# Nanobody variants against a STAS domain protein

The target is a STAS domain-containing protein from Methanobacteriaceae. Its site spans a partly hydrophobic helical surface and the neighbouring loops.

Target sequence: MEITKNYNEKELTLNIEGRIDTITSQELDKEIQDEMGNFDSLTLDFSDVEYISSAGLRVLISTQKKLKADDIPFVITNVNDTIGEIFRMSGFDKILKIE

Starting nanobody: QVQLVESGGGVVQPGRSLRLSCAASGFTLIDTLSGWYRQAPGKQRELVASILDPDAITNYADSVKGRFTISRDNSKNTMYLQMNSLKPEDTAVYYCATGIFDGEPGGSYTHWGQGTQVTVSS

Predicted structure:
């Protein structure tokens, strides 16, 4: 899994490539936590994400809860059909903002 | 091998309650995303409730919020759906499903039970 960080002023975009599984979800969580407090908005770009596990979903939900408490926008973008179906079947598409 | 067996369905009058059970074997429910789905005749299968452990994060369809409760008993490796204040529109075959997101790439990500019929009529 590869993560590229891009700031536009205080707007952080993380471009994620590969699989978000039990091991790599911890890497994603660490990257988000390391930047916590440095951004006013967070976007996760899923254009190159092939798969997400239940562990990955936990990281997204935990991040949503934290950022919502501070009124920080959090958006997931460019989700493919496979990932979109995972979000729909879990019902988490009603919690997460997916564009 | 993974097996899911639903039970607890039946025919009940409106306003009554039922509890569905989904007994799992061949894997442990505690580390999966699990849920209940239903399909009425001529309709698409829809999510009723889901649960993500260990944090017990739950989601419910709007049509069942406040009436249905999803839960797990990890000592019995069993998931439940408590259905209160049943309405005729709750009539459907109810399926449990698990491991939706932990499957192999390119394969099925979901293990489904065979379904249990719930009929709510006067």
């Amino acid at each position: 899994m590869e993560i590229t960080k891009n700031y536009n002023e205080k707007e952080l975009t993380l471009n994620i490539e590969g699989r978000i599984d039990t091991i790599t979800s911890q890497e994603l969580d660490k990257e988000i936590q390391d930047e916590m407090g440095n951004f006013d908005s967070l976007t996760l770009d899923f254009s190159d994400v092939e798969y997400i596990s239940s562990a990955g979903l936990r990281v997204l939900i935990s991040t949503q809860k934290k950022l919502k408490a501070d009124d920080i926008p959090f958006v997931i973008t460019n989700v493919n059909d496979t990932i979109g179906e995972i979000f729909r079947m879990s019902g988490f598409d009603k919690i997460l903002k997916i564009e | 091998q993974v097996q899911l067996v639903e039970s607890g369905g039946g025919v009940v009058q409106p306003g009554r309650s039922l509890r569905l059970s989904c007994a799992a074997s061949g894997f442990t429910l505690i580390d999966t995303l699990s849920g209940w789905y239903r399909q009425a005749p001529g309709k698409q299968r829809e999510l009723v409730a889901s649960i993500l452990d260990p944090d017990a994060i739950t989601n419910y369809a709007d049509s069942v919020k406040g009436r249905f409760t999803i839960s797990r008993d990890n000592s019995k490796n069993t998931m439940y759906l408590q259905m209160n204040s049943l309405k005729p529109e709750d009539t459907a075959v109810y399926y449990c499903a698990t491991g939706i997101f932990d499957g192999e790439p390119g394969g099925s990500y979901t293990h489904w039970g065979q379904g249990t019929q719930v009929t709510v009529s006067s």

All structures and binding effects here came from computation, not experiment. Residues are numbered sequentially along each chain, not by an antibody scheme.

At the start, the binder's CDR2 lay against target Arg58, Ile61 and Phe92, while CDR1 and the framework met target Met89 and Ser90. CDR3 reached from target Arg19 and Tyr51 across to Ile86.

Design 1. The Gly103→Asp variant was predicted to bind the target better than the starting nanobody. This CDR3 glycine had only grazed target Tyr51, whereas aspartate hydrogen-bonded to target Thr22 and Ser53 and, through its backbone, to Arg19. Elsewhere, binder Asp62 gained a salt bridge with target Lys94. These gains apparently outweighed a few lost contacts and the nearby like charge of target Asp21. The mutation was carried forward.

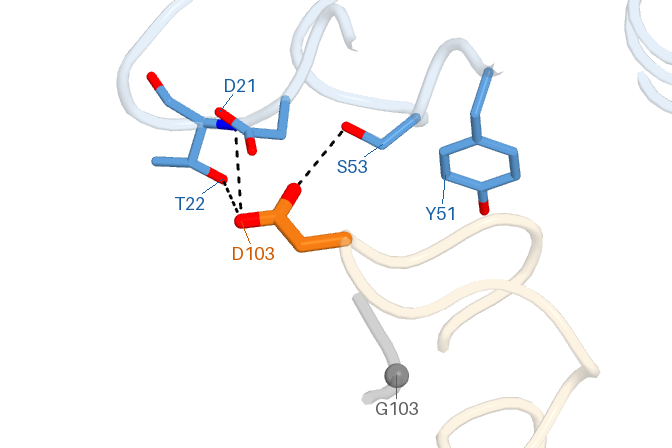
Gly103→Asp near target Asp21, Thr22, Tyr51 and Ser53, with the old binder laid onto the new pose (old side chain gray, new orange, target residues blue). These views use one predicted model apiece and draw its polar contacts as dashes; the description keeps to bonds found in a majority of the models.

Design 2. In simulations, the Pro105→Ala variant was predicted to bind less favorably than the best design so far. The CDR3 proline had rested against target Arg19 and Tyr51. The variant could not be placed reliably, leaving the cause uncertain, and proline was retained.

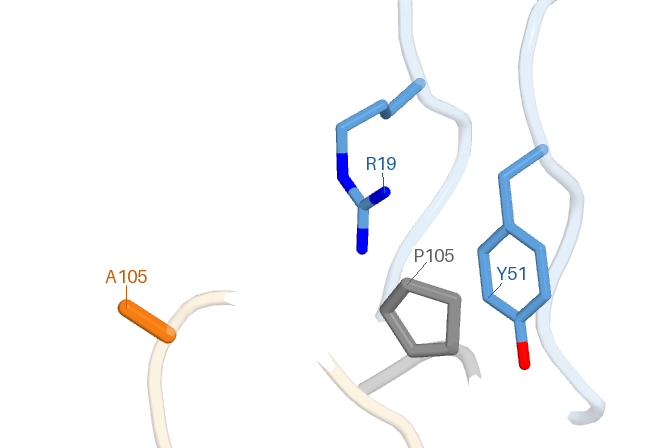
Pro105→Ala laid onto the earlier pose, with target Arg19 and Tyr51.

Design 3. With Glu104→Leu, predicted binding was looser. The CDR3 glutamate had lightly touched target Arg19 and Tyr51, and leucine found no steady partner. The pose shifted, costing binder Phe101 its backbone hydrogen bond with target Ser54 and its contact with Met89, which may explain the decline. The mutation was dropped.

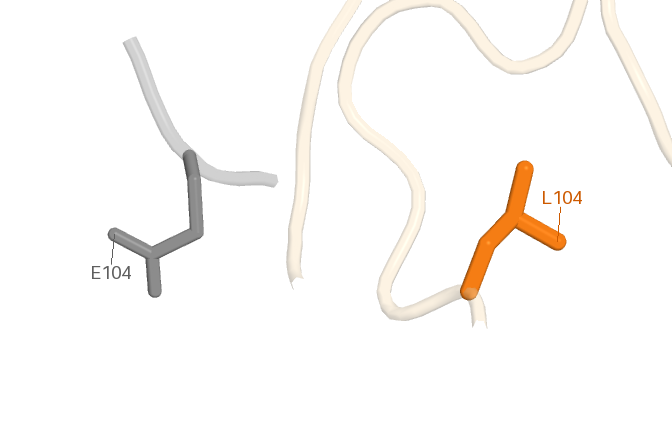
Glu104→Leu, with the old binder laid onto the new pose and no target residue close enough to draw.

Design 4. Relative to the best design so far, Phe101→Leu weakened the modelled association and was not kept. The CDR3 phenylalanine had lain against target Ser53, Ile86 and Met89. Leucine may cover that surface less well, although no dependable pose was available to show this.

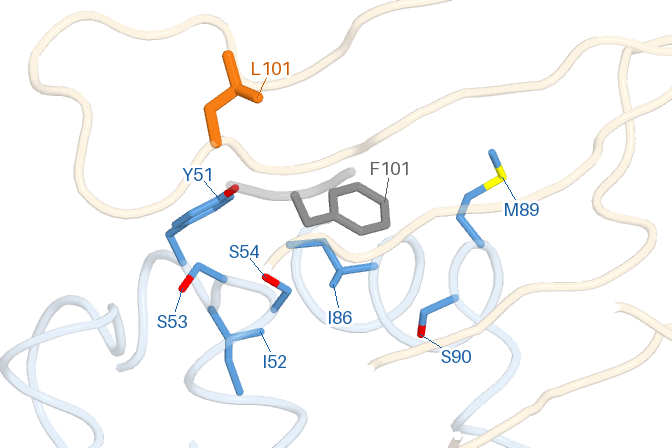
Phe101→Leu laid onto the earlier pose, with target residues including Ser53, Ile86 and Met89.

Design 5. The Leu52→Trp complex was computed to be less tight than that of the best design so far. Leucine in CDR2 had contacted target Arg58 and Phe92. Tryptophan kept Arg58 and reached target Leu57 and Ile61 but gave up Phe92, suggesting that the larger ring fitted this patch less well. Leucine stayed.

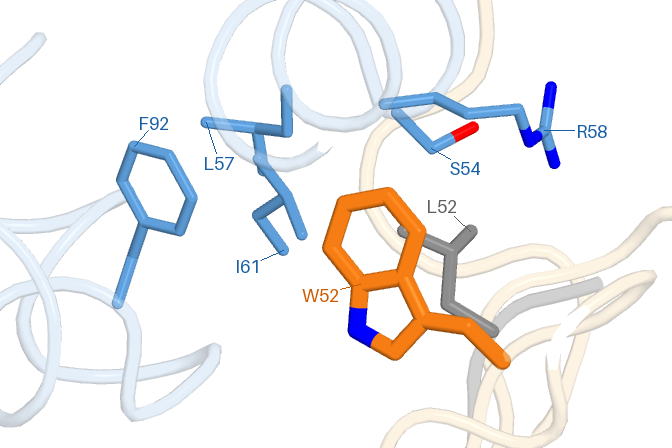
Leu52→Trp with target Ser54, Leu57, Arg58, Ile61 and Phe92.

Design 6. The variant combining Leu52→Phe, Pro54→Ser and Ile100→Val was predicted to bind worse and was set aside. Binder Leu52 and Pro54 had both leaned on target Arg58, while Ile100 in CDR3 had skimmed target Ser54. No reliable pose emerged, and the loss could not be assigned to any one mutation.

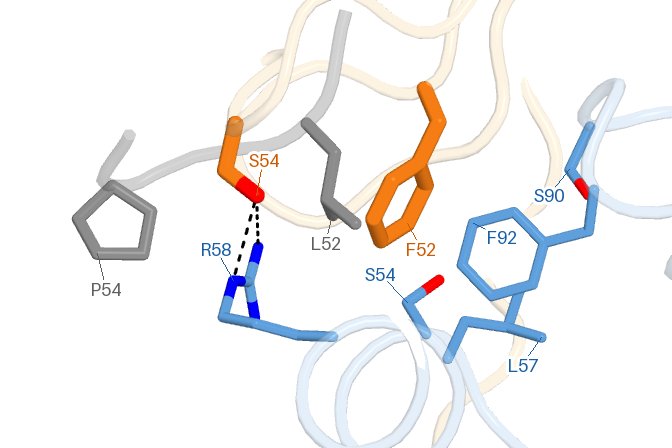
Leu52→Phe and Pro54→Ser with target Ser54, Leu57, Arg58, Ser90 and Phe92.

Design 7. In simulations, the Asp103→Ser variant had less favorable computed binding than the best design so far. Aspartate had hydrogen-bonded to target Thr22 and Ser53. The shorter, neutral serine may not sustain that network, though its placement was uncertain. Aspartate was kept.

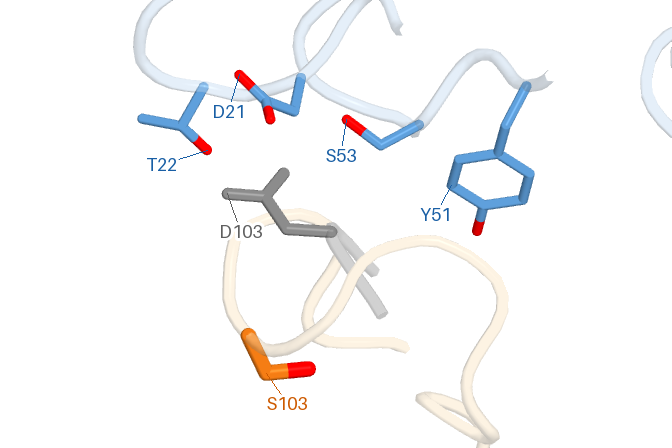
Asp103→Ser laid onto the earlier pose, with target Asp21, Thr22, Tyr51 and Ser53.

Design 8. With Leu52→Tyr, Asp53→Tyr and Phe101→Trp together, predicted binding was looser. These mutations enlarged two CDR2 residues beside target Arg58 and the CDR3 ring against target Ile86 and Met89. Crowding was plausible, but the pose was unresolved and the effects were inseparable. None was retained.

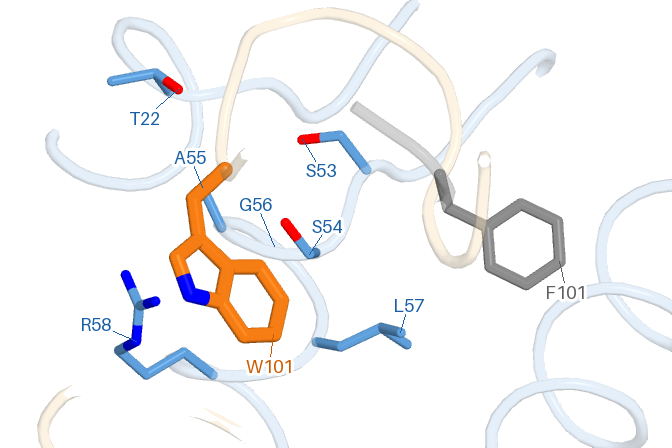
Phe101→Trp laid onto the earlier pose, with target Thr22 and Ser53 through Arg58.

Design 9. Relative to the best design so far, Asp102→Arg left the modelled association about the same. Both residues hydrogen-bonded to target Tyr51 through their own backbone, which may be why charge reversal was tolerated at this CDR3 position. Aspartate remained.

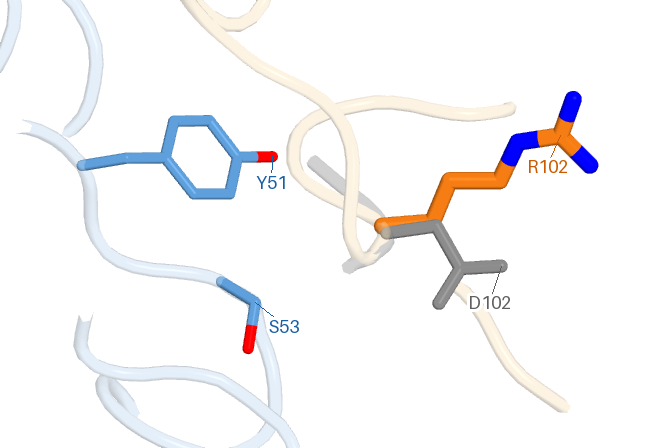
Asp102→Arg with target Tyr51 and Ser53.

Design 10. The Leu52→Val complex was computed to be less tight than that of the best design so far, and the mutation was dropped. Valine may be too short to span target Arg58 and Phe92, although its pose was unreliable. Taken with the tryptophan result, this suggested a preference for leucine's size and shape.

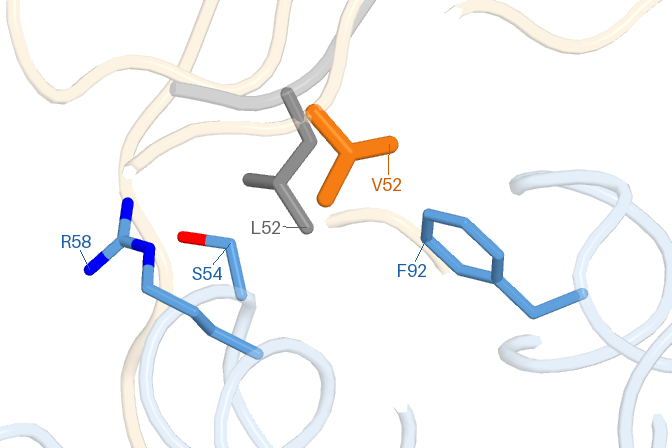
Leu52→Val laid onto the earlier pose, with target Ser54, Arg58 and Phe92.

Design 11. The variant carrying Leu33→His, Pro54→Met and Ile100→Ser was predicted to bind far worse and was discarded. Leu33 in CDR1 had sat against target Ser90 and Phe92, with binder Pro54 against target Arg58 and binder Ile100 near target Ser54. Replacing hydrophobic residues with polar ones may have hurt, but no trustworthy pose emerged and no single mutation could be blamed.

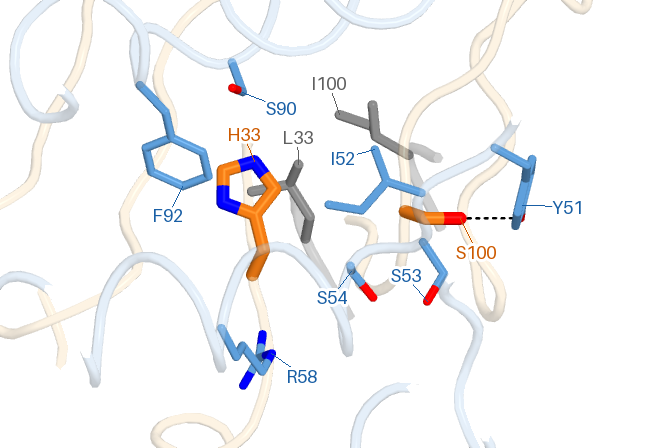
Leu33→His and Ile100→Ser with target residues including Ser54, Ser90 and Phe92.

Design 12. From simulations, the Pro105→Ile variant was expected to bind less favorably than the best design so far and was not kept. As with alanine, its contacts could not be established. In this background, proline's rigid ring may have helped shape CDR3 against target Arg19 and Tyr51.

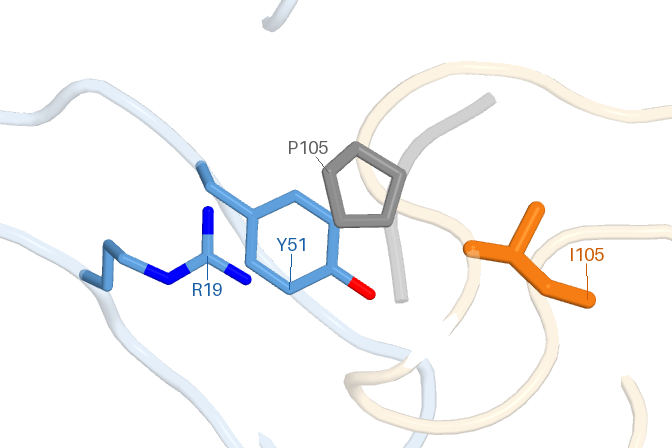
Pro105→Ile with target Arg19 and Tyr51.

Design 13. With Leu33→Pro, predicted binding was far looser, so leucine stayed. Proline removed the side chain that had met target Ser90 and Phe92, and its constrained backbone may also have distorted CDR1. No credible pose was available to check either explanation.

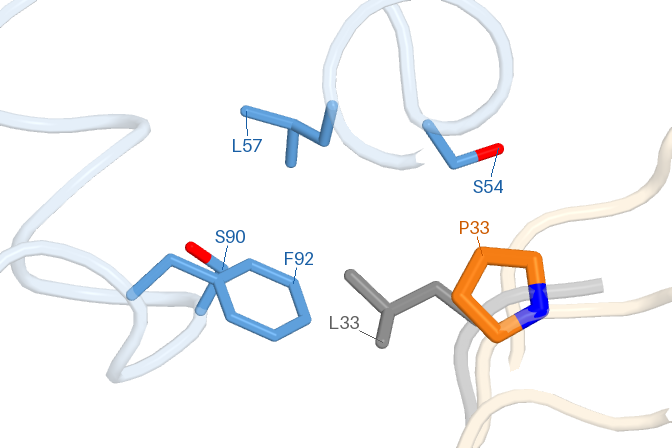
Leu33→Pro laid onto the earlier pose, with target Ser54, Leu57, Ser90 and Phe92.

Design 14. Relative to the best design so far, Asp102→Trp weakened the modelled association and was dropped. Whether the backbone hydrogen bond to target Tyr51 survived was unclear, as the variant could not be positioned reliably. Since arginine had been tolerated, a rigid, bulky ring may suit this position less than a charged side chain.

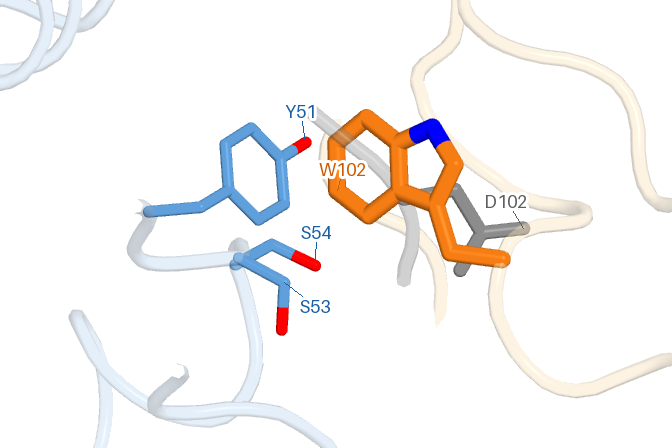
Asp102→Trp laid onto the earlier pose, with target Tyr51, Ser53 and Ser54.

Design 15. The Gly99→Ile complex was computed to be far tighter than that of the best design so far. The CDR3 glycine had made no steady contact, whereas isoleucine nestled against target Ile86 and Met89, probably burying more hydrophobic surface. Binder Asn59 also gained a hydrogen bond to the backbone of target Gly91, although the salt bridge to target Lys94 and binder Phe101's backbone bond with target Ser54 were lost. The mutation was carried forward.

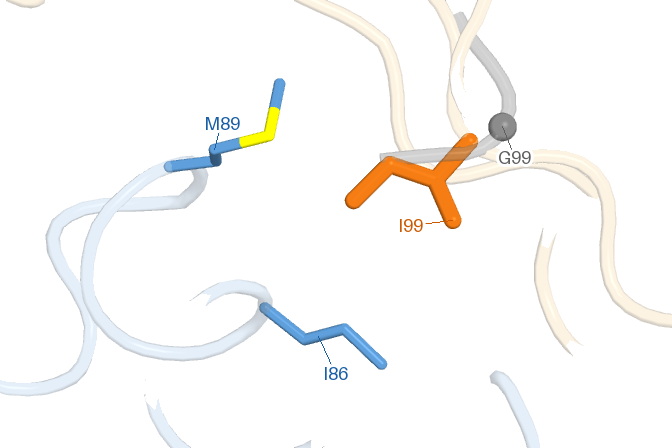
Gly99→Ile with target Ile86 and Met89, the old binder laid onto the new pose.

Design 16. The Gly107→Lys variant was predicted to bind better and was kept. Both residues only brushed target Tyr51, so direct contact did not explain the gain. Binder Asp103 acquired a backbone hydrogen bond to that tyrosine, suggesting an indirect effect on CDR3.

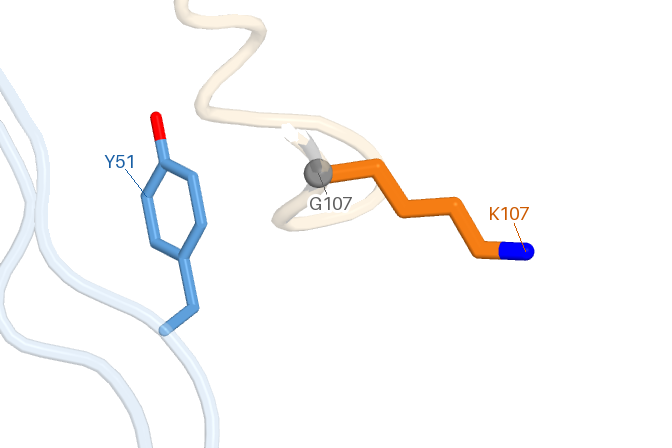
Gly107→Lys with target Tyr51.

Design 17. In simulations, the variant combining Pro54→Arg, Pro105→Ala and Tyr109→Ser was predicted to bind more favorably than the best design so far. Position 54 loosened its contact with target Arg58, position 105 lost a backbone hydrogen bond to target Arg19, and position 109 had no steady contact before or after. Meanwhile, binder Asp53 exchanged a backbone hydrogen bond with target Arg58 for a salt bridge and closer packing, a possible source of the gain. All three mutations were carried forward, with none individually credited; Pro105→Ala alone had fared worse in an earlier background.

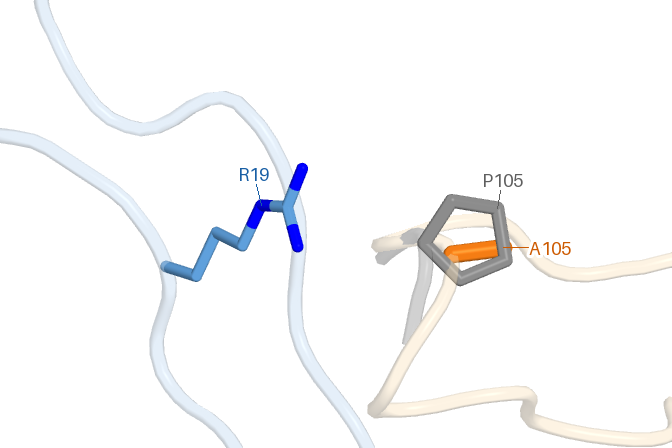
Pro105→Ala with target Arg19.

Design 18. With Leu33→Tyr, predicted binding was about the same as for the best design so far. Tyrosine kept the contact with target Ser90 and added Phe92, but binder Ser50 lost its hydrogen bond and packing with Ser90. Gains and losses seemed to cancel, and leucine was retained.

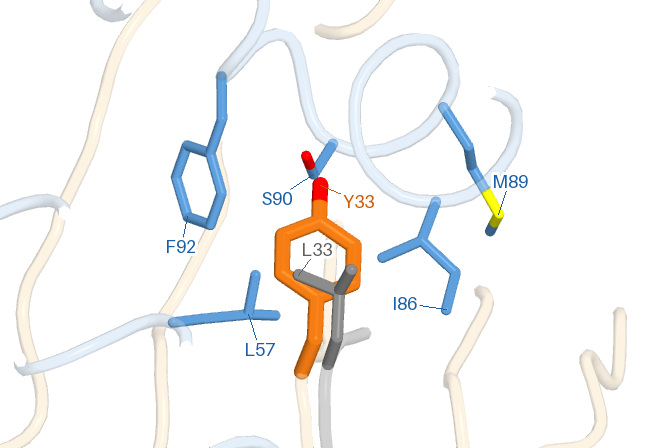
Leu33→Tyr with target Leu57, Ile86, Met89, Ser90 and Phe92.

Design 19. Relative to the best design so far, Lys107→Asp did not appreciably alter the modelled association. Either residue made only glancing contact with target Tyr51, so the earlier gain at this position probably did not depend on positive charge. Lysine stayed.

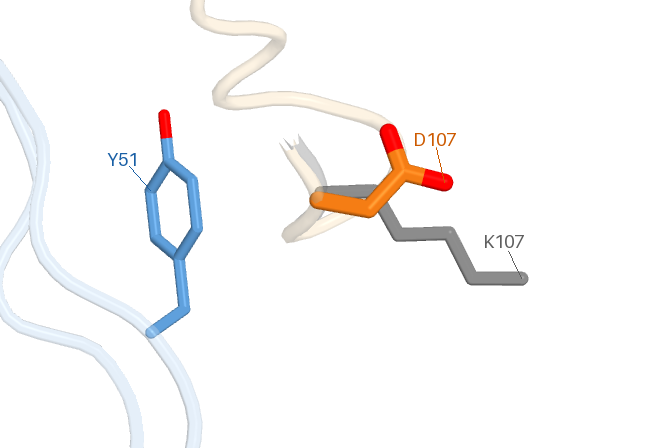
Lys107→Asp with target Tyr51.

The best overall was design 17, predicted to bind far better than the start and modelled with a confident interface. It carried Pro54→Arg, Gly99→Ile, Gly103→Asp, Pro105→Ala, Gly107→Lys and Tyr109→Ser.

Final nanobody: QVQLVESGGGVVQPGRSLRLSCAASGFTLIDTLSGWYRQAPGKQRELVASILDRDAITNYADSVKGRFTISRDNSKNTMYLQMNSLKPEDTAVYYCATIIFDDEAGKSSTHWGQGTQVTVSS

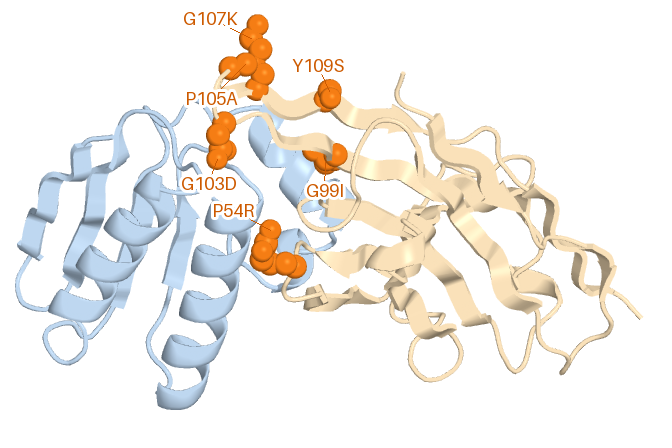
The final complex, with the target pale blue, the binder pale orange and side chains that differ from the start as orange spheres.

The predictions favored well-fitted hydrophobic side chains on the target's helices. On the binder, that meant isoleucine at 99 against target Ile86 and Met89, leucine at 52 against target Arg58 and Phe92, and leucine or tyrosine at 33 against target Ser90. They also favored phenylalanine at 101, which ended up along target Tyr51 through Ser54, and aspartate at 103 for hydrogen bonds to target Thr22. In the final model, binder Asp53 and Asp55 formed salt bridges with target Arg58, while binder Tyr37, Ser50 and Asn59 hydrogen-bonded to the target backbone from Met89 to Gly91, though none of these was varied alone.

Binder positions 102 and 107 tolerated either charge. The predictions disfavored proline at 33 strongly, and also went against valine or tryptophan at 52, leucine at 101 or 104, tryptophan at 102, serine at 103, and glycine at 99, 103 or 107.